# Designing a helical minibinder around an exposed tryptophan

A tryptophan on the face of a helix is the landmark of this binding site, with leucines on one side and a loop tyrosine on the other. It belongs to a chemoreceptor zinc-binding domain-containing protein from Brevibacillus centrosporus. None of the binders here has been made or assayed, so all structures and outcomes are computed predictions.

Target sequence: MSVSQTVQLKAKHYLRIVKTDHLLWKWWLYNFMLGYHHIEEKDLADHHQCRLGTWYREVKGNPSISSLPAFQQLEEPHCRFHDIVREIYQLVRAGRQQEAEAAYLSLEDISALVLQKLDDLANCIR

Starting binder, 65 residues in three helices: MRKDKKKKLQKALEKKVDKILEEYVKKNGLSPEAKAEQRKQMIKMFKDQVKRYSDEDLDDVIKAL

Backbone model:
Amino acid sequence: MSVSQTVQLKAKHYLRIVKTDHLLWKWWLYNFMLGYHHIEEKDLADHHQCRLGTWYREVKGNPSISSLPAFQQLEEPHCRFHDIVREIYQLVRAGRQQEAEAAYLSLEDISALVLQKLDDLANCIR
Amino acid sequence: MRKDKKKKLQKALEKKVDKILEEYVKKNGLSPEAKAEQRKQMIKMFKDQVKRYSDEDLDDVIKAL
């Protein structure tokens, strides 16, 4: 196995981990919104420095991945996802439960886009 | 193969949900009826979210639960 193949296999594995992180965060946020899980504001800041964000910054120096359209198209929906998570958090804290639940529907839309871009990227890294 | 992974997911998810609800009941109380309904909702929501995940993705999800 070449060095290039080893790097690509590690990136592919990492993207699967990121997809799992994405799912669990969405589910924990759902449970938080309903009152069955606690999230502190510092946990949201840690989410901005999540594994995807860290990986994204590390990979920018690797043209074989950073030049891919799927890589470049990931940042905007990822940022939108984090913005909506923060909005839901603030709405719940403000007692605006119905608005938080409506925002969760928007989160599901952006989540599907993030997941699609992660899948697109993984398929480009054979 | 897919049915086997769905069964493993169900078992891991039930274990995780039961742990969360046991901690909640200990701290706040919850009637058996409300607990059962909430258990169903939490499981259903998670399963709806993973509906389109591949078998390989499900392996990672099960390990993370």
């Amino acid at each position: 196995m070449s060095v290039s193949q080893t790097v690509q296999l590690k990136a592919k594995h990492y993207l699967r981990i990121v997809k799992t992180d994405h799912l669990l965060w969405k589910w924990w946020l759902y449970n938080f919104m309903l009152g069955y899980h606690h999230i502190e504001e510092k946990d949201l800041a840690d989410h901005h420095q999540c594994r995807l964000g860290t990986w994204y910054r590390e990979v920018k120096g690797n043209p074989s991945i950073s030049s891919l359209p799927a890589f470049q198209q990931l940042e905007e929906p990822h940022c939108r996802f984090h913005d909506i998570v923060r909005e839901i958090y603030q709405l719940v804290r403000a007692g605006r439960q119905q608005e938080a639940e409506a925002a969760y529907l928007s989160l599901e839309d952006i989540s599907a886009l993030v997941l699609q871009k992660l899948d697109d990227l993984a398929n480009c890294i054979r | 193969m897919r049915k086997d992974k769905k069964k493993k997911l169900q078992k891991a998810l039930e274990k995780k949900v039961d742990k969360i609800l046991e901690e909640y009941v200990k701290k706040n109380g919850l009637s058996p009826e409300a607990k059962a309904e909430q258990r169903k909702q939490m499981i259903k929501m998670f399963k709806d979210q993973v509906k389109r995940y591949s078998d390989e993705d499900l392996d990672d999800v099960i390990k993370a639960l």

The tryptophan is the target's W27, surrounded at first by the binder's L13, K16, V17, I20, M42 and F46. Each trial alters the binder and is compared with the best design so far.

## The tyrosine loop and the binder's tail

Trial 1, L21Y, makes the design much less likely to bind, by the model. L21, in the binder's first helix, rests against the target's Y36, but the variant has no reliable bound position. A larger ring with a hydroxyl may not fit the leucine's space.

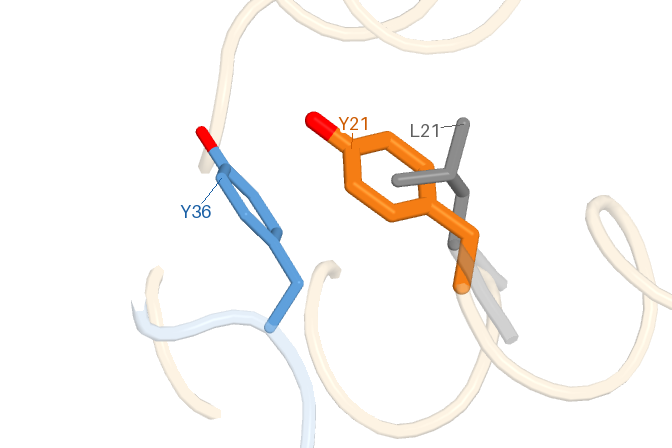
L21Y overlaid on the earlier design's pose near target Y36, with the old side chain gray, the new one orange and target residues blue. Here and below, any dashes link polar atoms that lie close in one sampled model; the text follows the consensus of the predictions, so the two can differ.

In trial 2, L65M leaves predicted affinity about the same. The binder's last residue only grazes the target's L24 as leucine and makes no lasting contact as methionine, so little seems to be at stake. L65 stays.

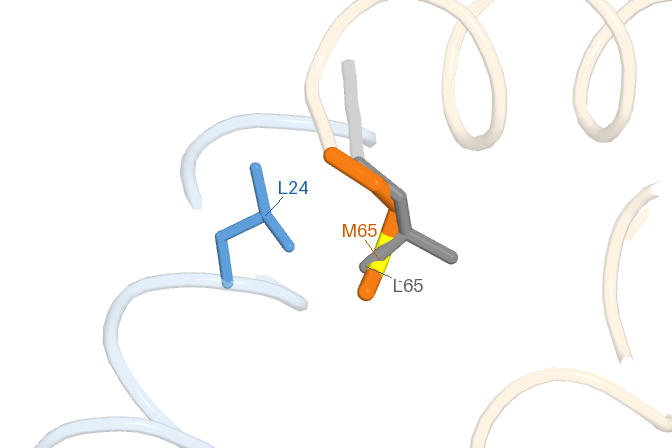
L65M beside target L24.

## The second helix across the tryptophan

M42W, in trial 3, is expected to reduce affinity. The backbone of binder M42 forms a hydrogen bond with target W27. The new tryptophan instead touches the target's W27, Y30, N31 and Y36 and hydrogen bonds to N31, while binder K16 and I20 lose target W28. The bulky ring may gain its contacts at its neighbors' expense, and M42 remains.

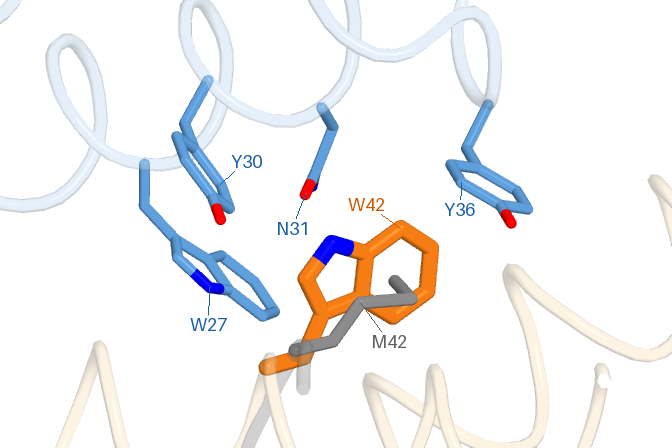
M42W among target W27, Y30, N31 and Y36.

Trial 4 combines F46R/V50G and is expected to give a far weaker binder. Binder F46 covers the target's L23, L24 and W27, and V50 also meets L23. The model cannot place the variant with confidence. A charge on this nonpolar patch and a helix-loosening glycine are both plausible causes.

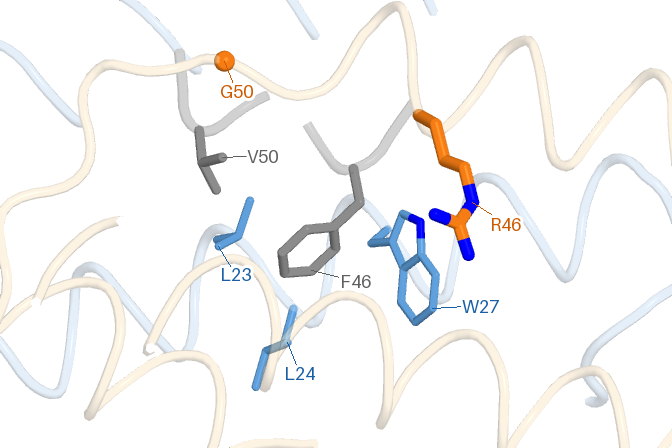
F46R/V50G overlaid on the earlier pose, with target L23, L24 and W27.

With K3R/M45F in trial 5, the design is more likely to bind, by the model. Position 3, in the first helix, has no stable target contact with either residue. M45 lies against the target's Y30 and Y104, and F45 keeps both while adding W27. Binder M42 also reaches target N31, binder Y53 reaches target K19, and binder Q49 now hydrogen bonds to target K26. A ring settling among three aromatic residues is the likelier explanation, although the substitutions are not tested separately. Both are carried forward.

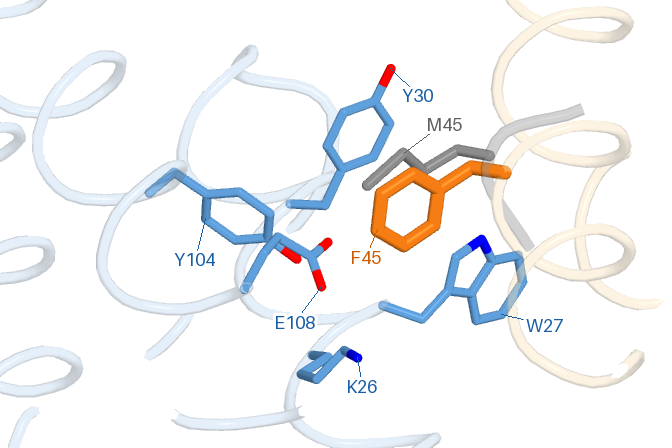
M45F with target K26, W27, Y30, Y104 and E108.

## The margins of the interface

Trial 6 introduces L65F, which is expected to make a weaker binder. The terminal leucine brushes the target's L24 and W27, whereas phenylalanine sits firmly against L24. The contacts do not explain the loss, and the substitution is dropped.

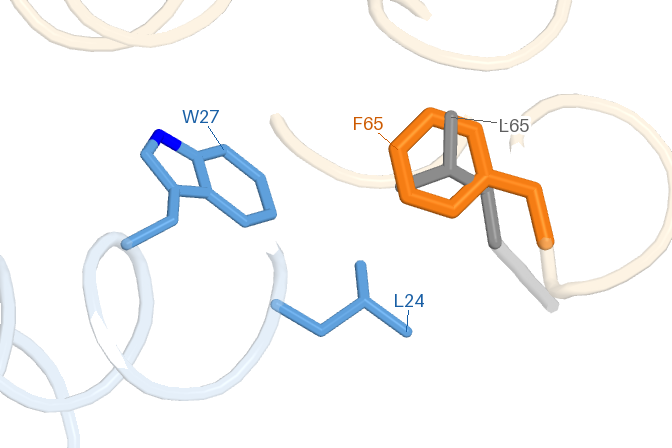
L65F near target L24 and W27.

Y24I, in trial 7, is expected to leave affinity essentially unchanged. Binder Y24, in the first helix, leans on target Y36, which isoleucine hardly reaches. Binder L21 loses Y36 as well, but M42 picks it up, perhaps in compensation. The best design so far keeps Y24.

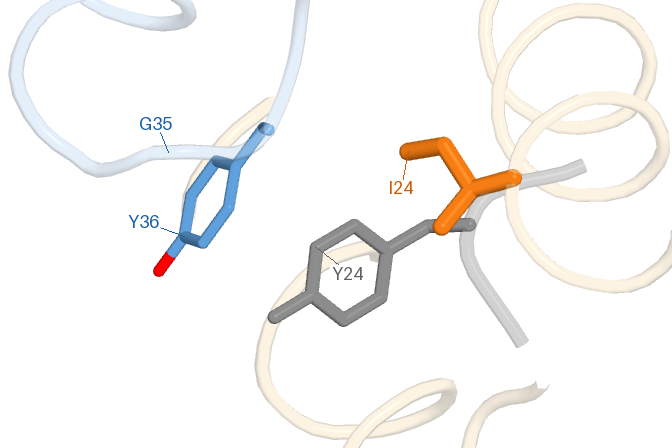
Y24I beside target G35 and Y36.

In trial 8, D57H is expected to reduce affinity. D57, in the binder's third helix, forms a salt bridge with target K19. Histidine gives this up for contact with target R16, and binder R52 ends up near the like charge of target K26. A mostly neutral ring is probably a poor replacement for an acid here, so D57 stays.

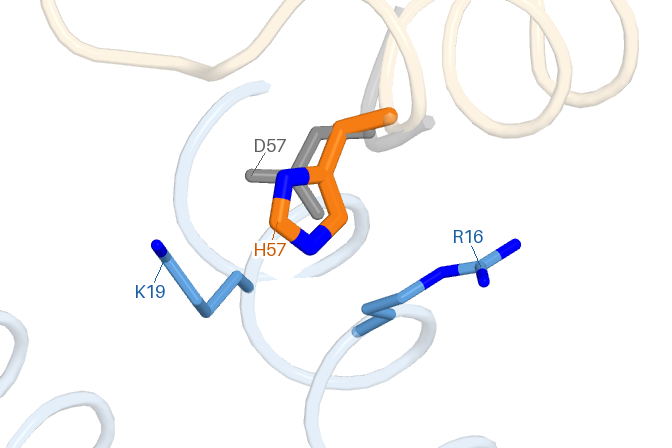
D57H with target R16 and K19.

Trial 9, V61T/L65V, is much less likely to bind, by the model. V61, in the third helix, contacts target L23, while threonine only skims T20 and L23. V65 retains a faint contact with target L24, and binder Y53 loses target K19. Threonine is about valine's size, so its polarity beside a leucine may be the problem, though the shorter terminal residue could contribute.

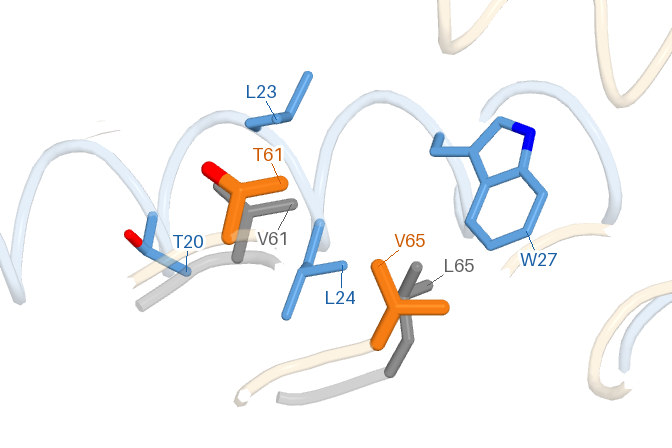
V61T/L65V with target T20, L23, L24 and W27.

## The nonpolar center

A far weaker binder is expected from L21F/F45I in trial 10. Binder L21 meets target Y36, and F45 lies among target W27, Y30 and Y104. The variant yields no dependable complex. A ring at 21 recalls trial 1, while isoleucine at 45 removes an aromatic face, and either could be responsible.

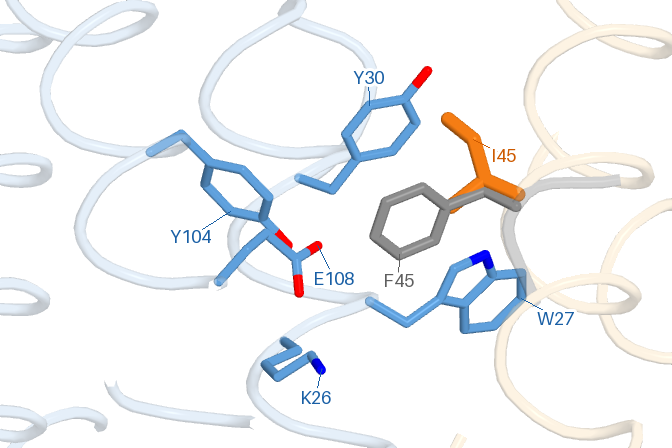
F45I overlaid on the earlier pose, with target W27, Y30 and Y104.

Trial 11, I20F/V61M, is expected to reduce affinity sharply. Binder I20 touches target W27 and V61 touches target L23, but with both enlarged the model finds no convincing placement. Crowding at either position is possible.

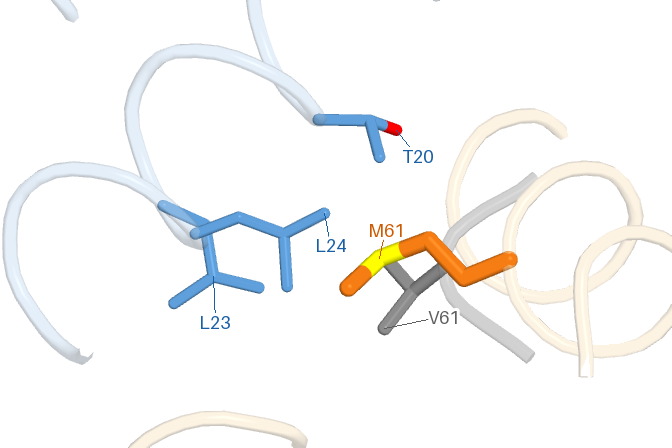
V61M overlaid on the earlier pose, with target T20, L23 and L24.

V17P, in trial 12, leaves the design far less likely to bind, by the model. Binder V17 sits against target W27, and the variant's bound position is uncertain. Proline lacks the backbone NH that a helix needs, so it probably distorts the first helix where it meets the tryptophan.

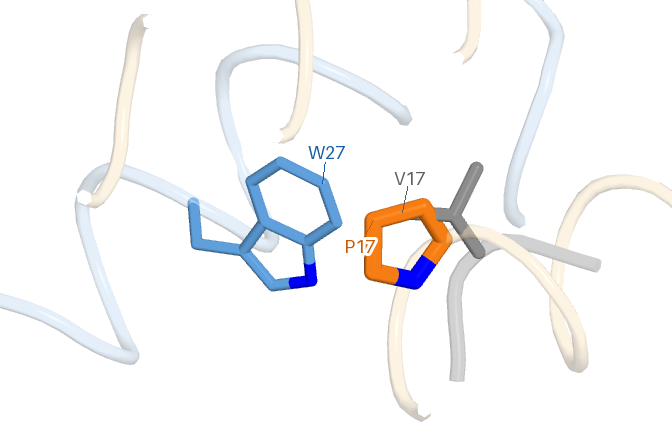
V17P next to target W27.

Trial 13 pairs M42W/V61L and is expected to produce a much weaker binder. W42 makes the same contacts as in trial 3, again without the backbone hydrogen bond to target W27, and L61 adds target L24 to L23. Binder Q38 and F45 gain contacts, but binder L13 and V17 lose W27, and L21 loses target Y36. The added bulk may push the first helix away, though each substitution's share is unknown. None of these four variants is kept.

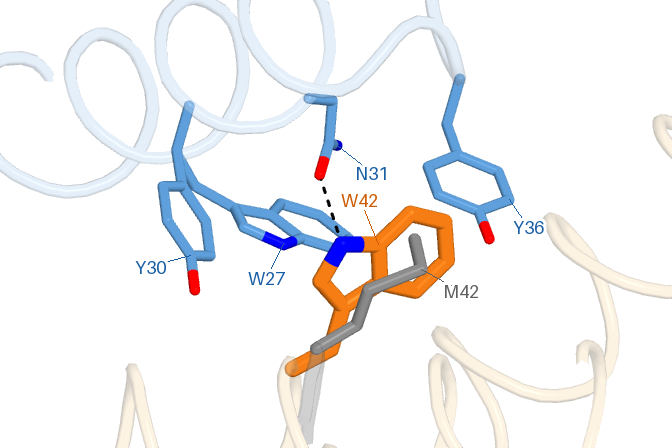
M42W with target W27, Y30, N31 and Y36.

## The two ends of the site

In trial 14, D60L is expected to reduce affinity. D60, in the third helix, forms a salt bridge with target R16, whereas leucine simply rests against target R16 and I17. Binder M42 loses target N31, and binder Y53 loses its hydrogen bond to the backbone of target K19. Nonpolar contact apparently cannot replace the charge pair, and D60 stays.

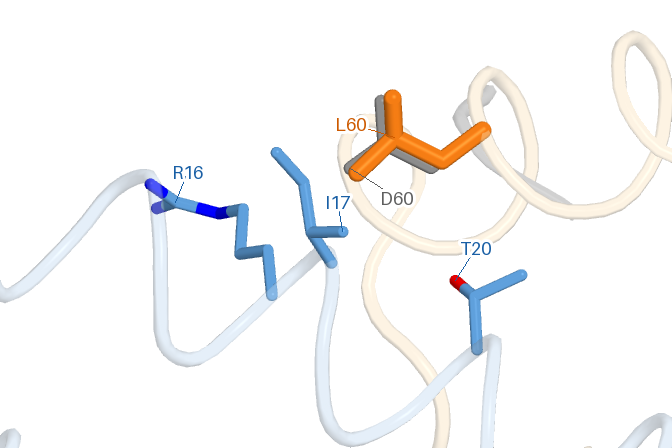
D60L with target R16, I17 and T20.

In trial 15, Q38S is expected to enhance affinity. Q38, in the second helix, lies against target Y36, and serine keeps that contact while adding a hydrogen bond. Binder I20 and the loop residue L30 now reach Y36 too, and F45 gains target K26. The short side chain may let the binder close more snugly around the tyrosine. S38 joins the best design so far.

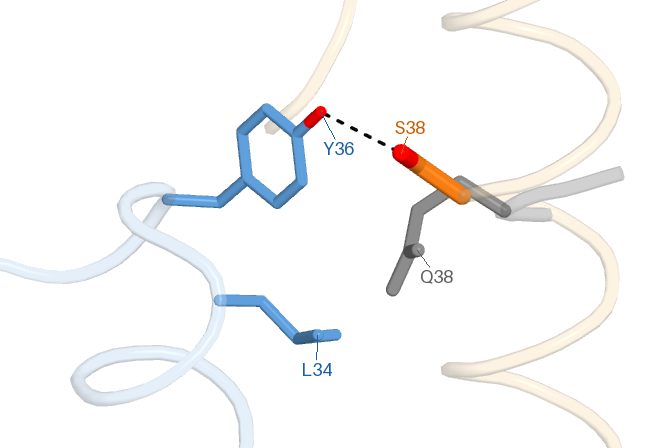
Q38S beside target L34 and Y36.

Trial 16, M42L, is much less likely to bind, by the model. Leucine preserves the backbone hydrogen bond to target W27 and the contact with N31, but exchanges Y36 for Y30. Binder I20 gains W27, while F45 loses target K26. These modest shifts do not fully explain so large a loss. Since tryptophan also fares poorly here, methionine's slim, flexible chain may be what fits, and it is retained.

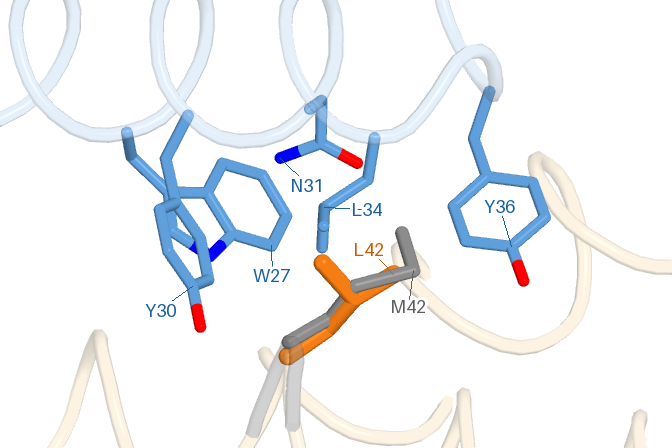
M42L among target W27, Y30, N31 and Y36.

Y53W, in trial 17, is expected to be a far weaker binder. Y53, in the loop before the third helix, touches the target's K19, L23 and L115 and hydrogen bonds to the K19 backbone. Tryptophan keeps only L23, and the binder shifts. It gains hydrogen bonds to target H37 and H38, but binder K16 loses target W27, and I20 and L21 lose target Y36. Tyrosine's size and hydroxyl probably help hold this end in place, so Y53 stays.

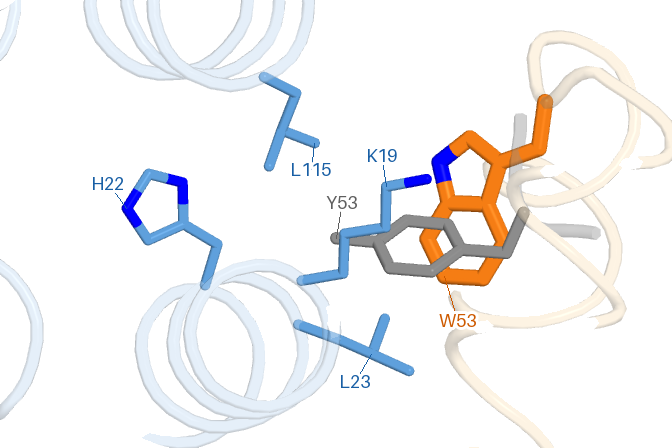
Y53W with target K19, H22, L23 and L115.

Trial 18, S38E/M42L, is expected to reduce affinity greatly and is set aside. Glutamate still touches and hydrogen bonds to target Y36, while L42 keeps its backbone bond to W27 and trades N31 for Y30. Binder L30 loses Y36, and F45 loses target K26. M42L alone carries a large penalty, so this trial says little about glutamate.

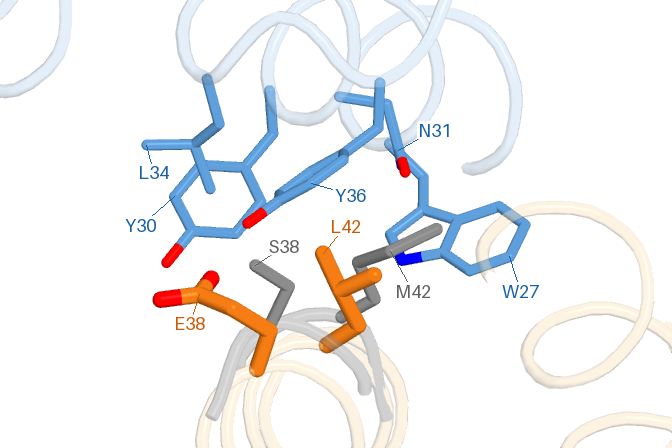
S38E/M42L with target W27, Y30, N31 and Y36.

With Q49R/Y53W in trial 19, the design is less likely to bind, by the model. Q49, in the second helix, touches target L23 and hydrogen bonds to target K26 and E108. Arginine keeps L23 and forms a salt bridge with E108, but brings its positive charge close to K26. W53 contacts target K19 and L23, without L115 or the backbone hydrogen bond. The loss is smaller than with Y53W alone, so arginine may partly compensate, but the pair is not kept.

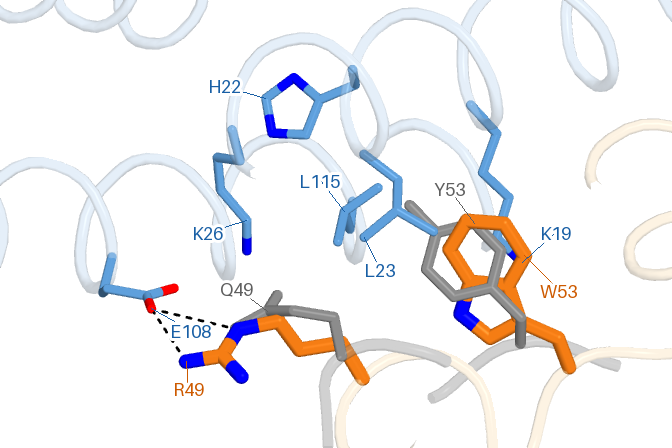
Q49R/Y53W with target K19, L23, K26, E108 and L115.

## What this target wants from a binder

The best design overall carries K3R/Q38S/M45F. It has a confidently modelled interface and is expected to be a much stronger binder than the starting design.

Final binder: MRRDKKKKLQKALEKKVDKILEEYVKKNGLSPEAKAESRKQMIKFFKDQVKRYSDEDLDDVIKAL

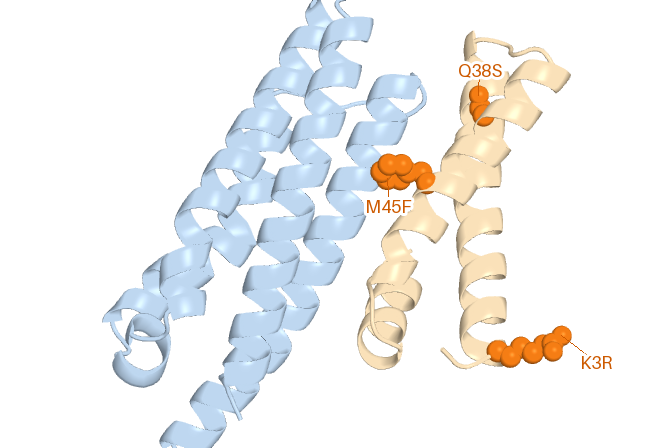
The final complex, with the target pale blue, the binder pale orange and side chains that differ from the start as orange spheres.

The predictions favor nonpolar cover for the target's W27 and L23. On the binder, that means an unbroken first helix presenting L13, V17 and I20, phenylalanines at 45 and 46, and valines at 50 and 61, although several of these are altered only in pairs. Around target Y36, they favor leucine at 21, a small hydrogen-bonding serine at 38 and a flexible methionine at 42. At the other end, they favor tyrosine at 53 and acids at 57 and 60, facing the target's K19 and R16. Binder positions 24 and 65 tolerate some change.

The predictions weigh against proline in the first helix, larger rings at 21, 42, 53 or 65, leucine at 42, and the loss of either salt bridge. Extra contacts at one position appear to help only when the rest of the interface stays seated.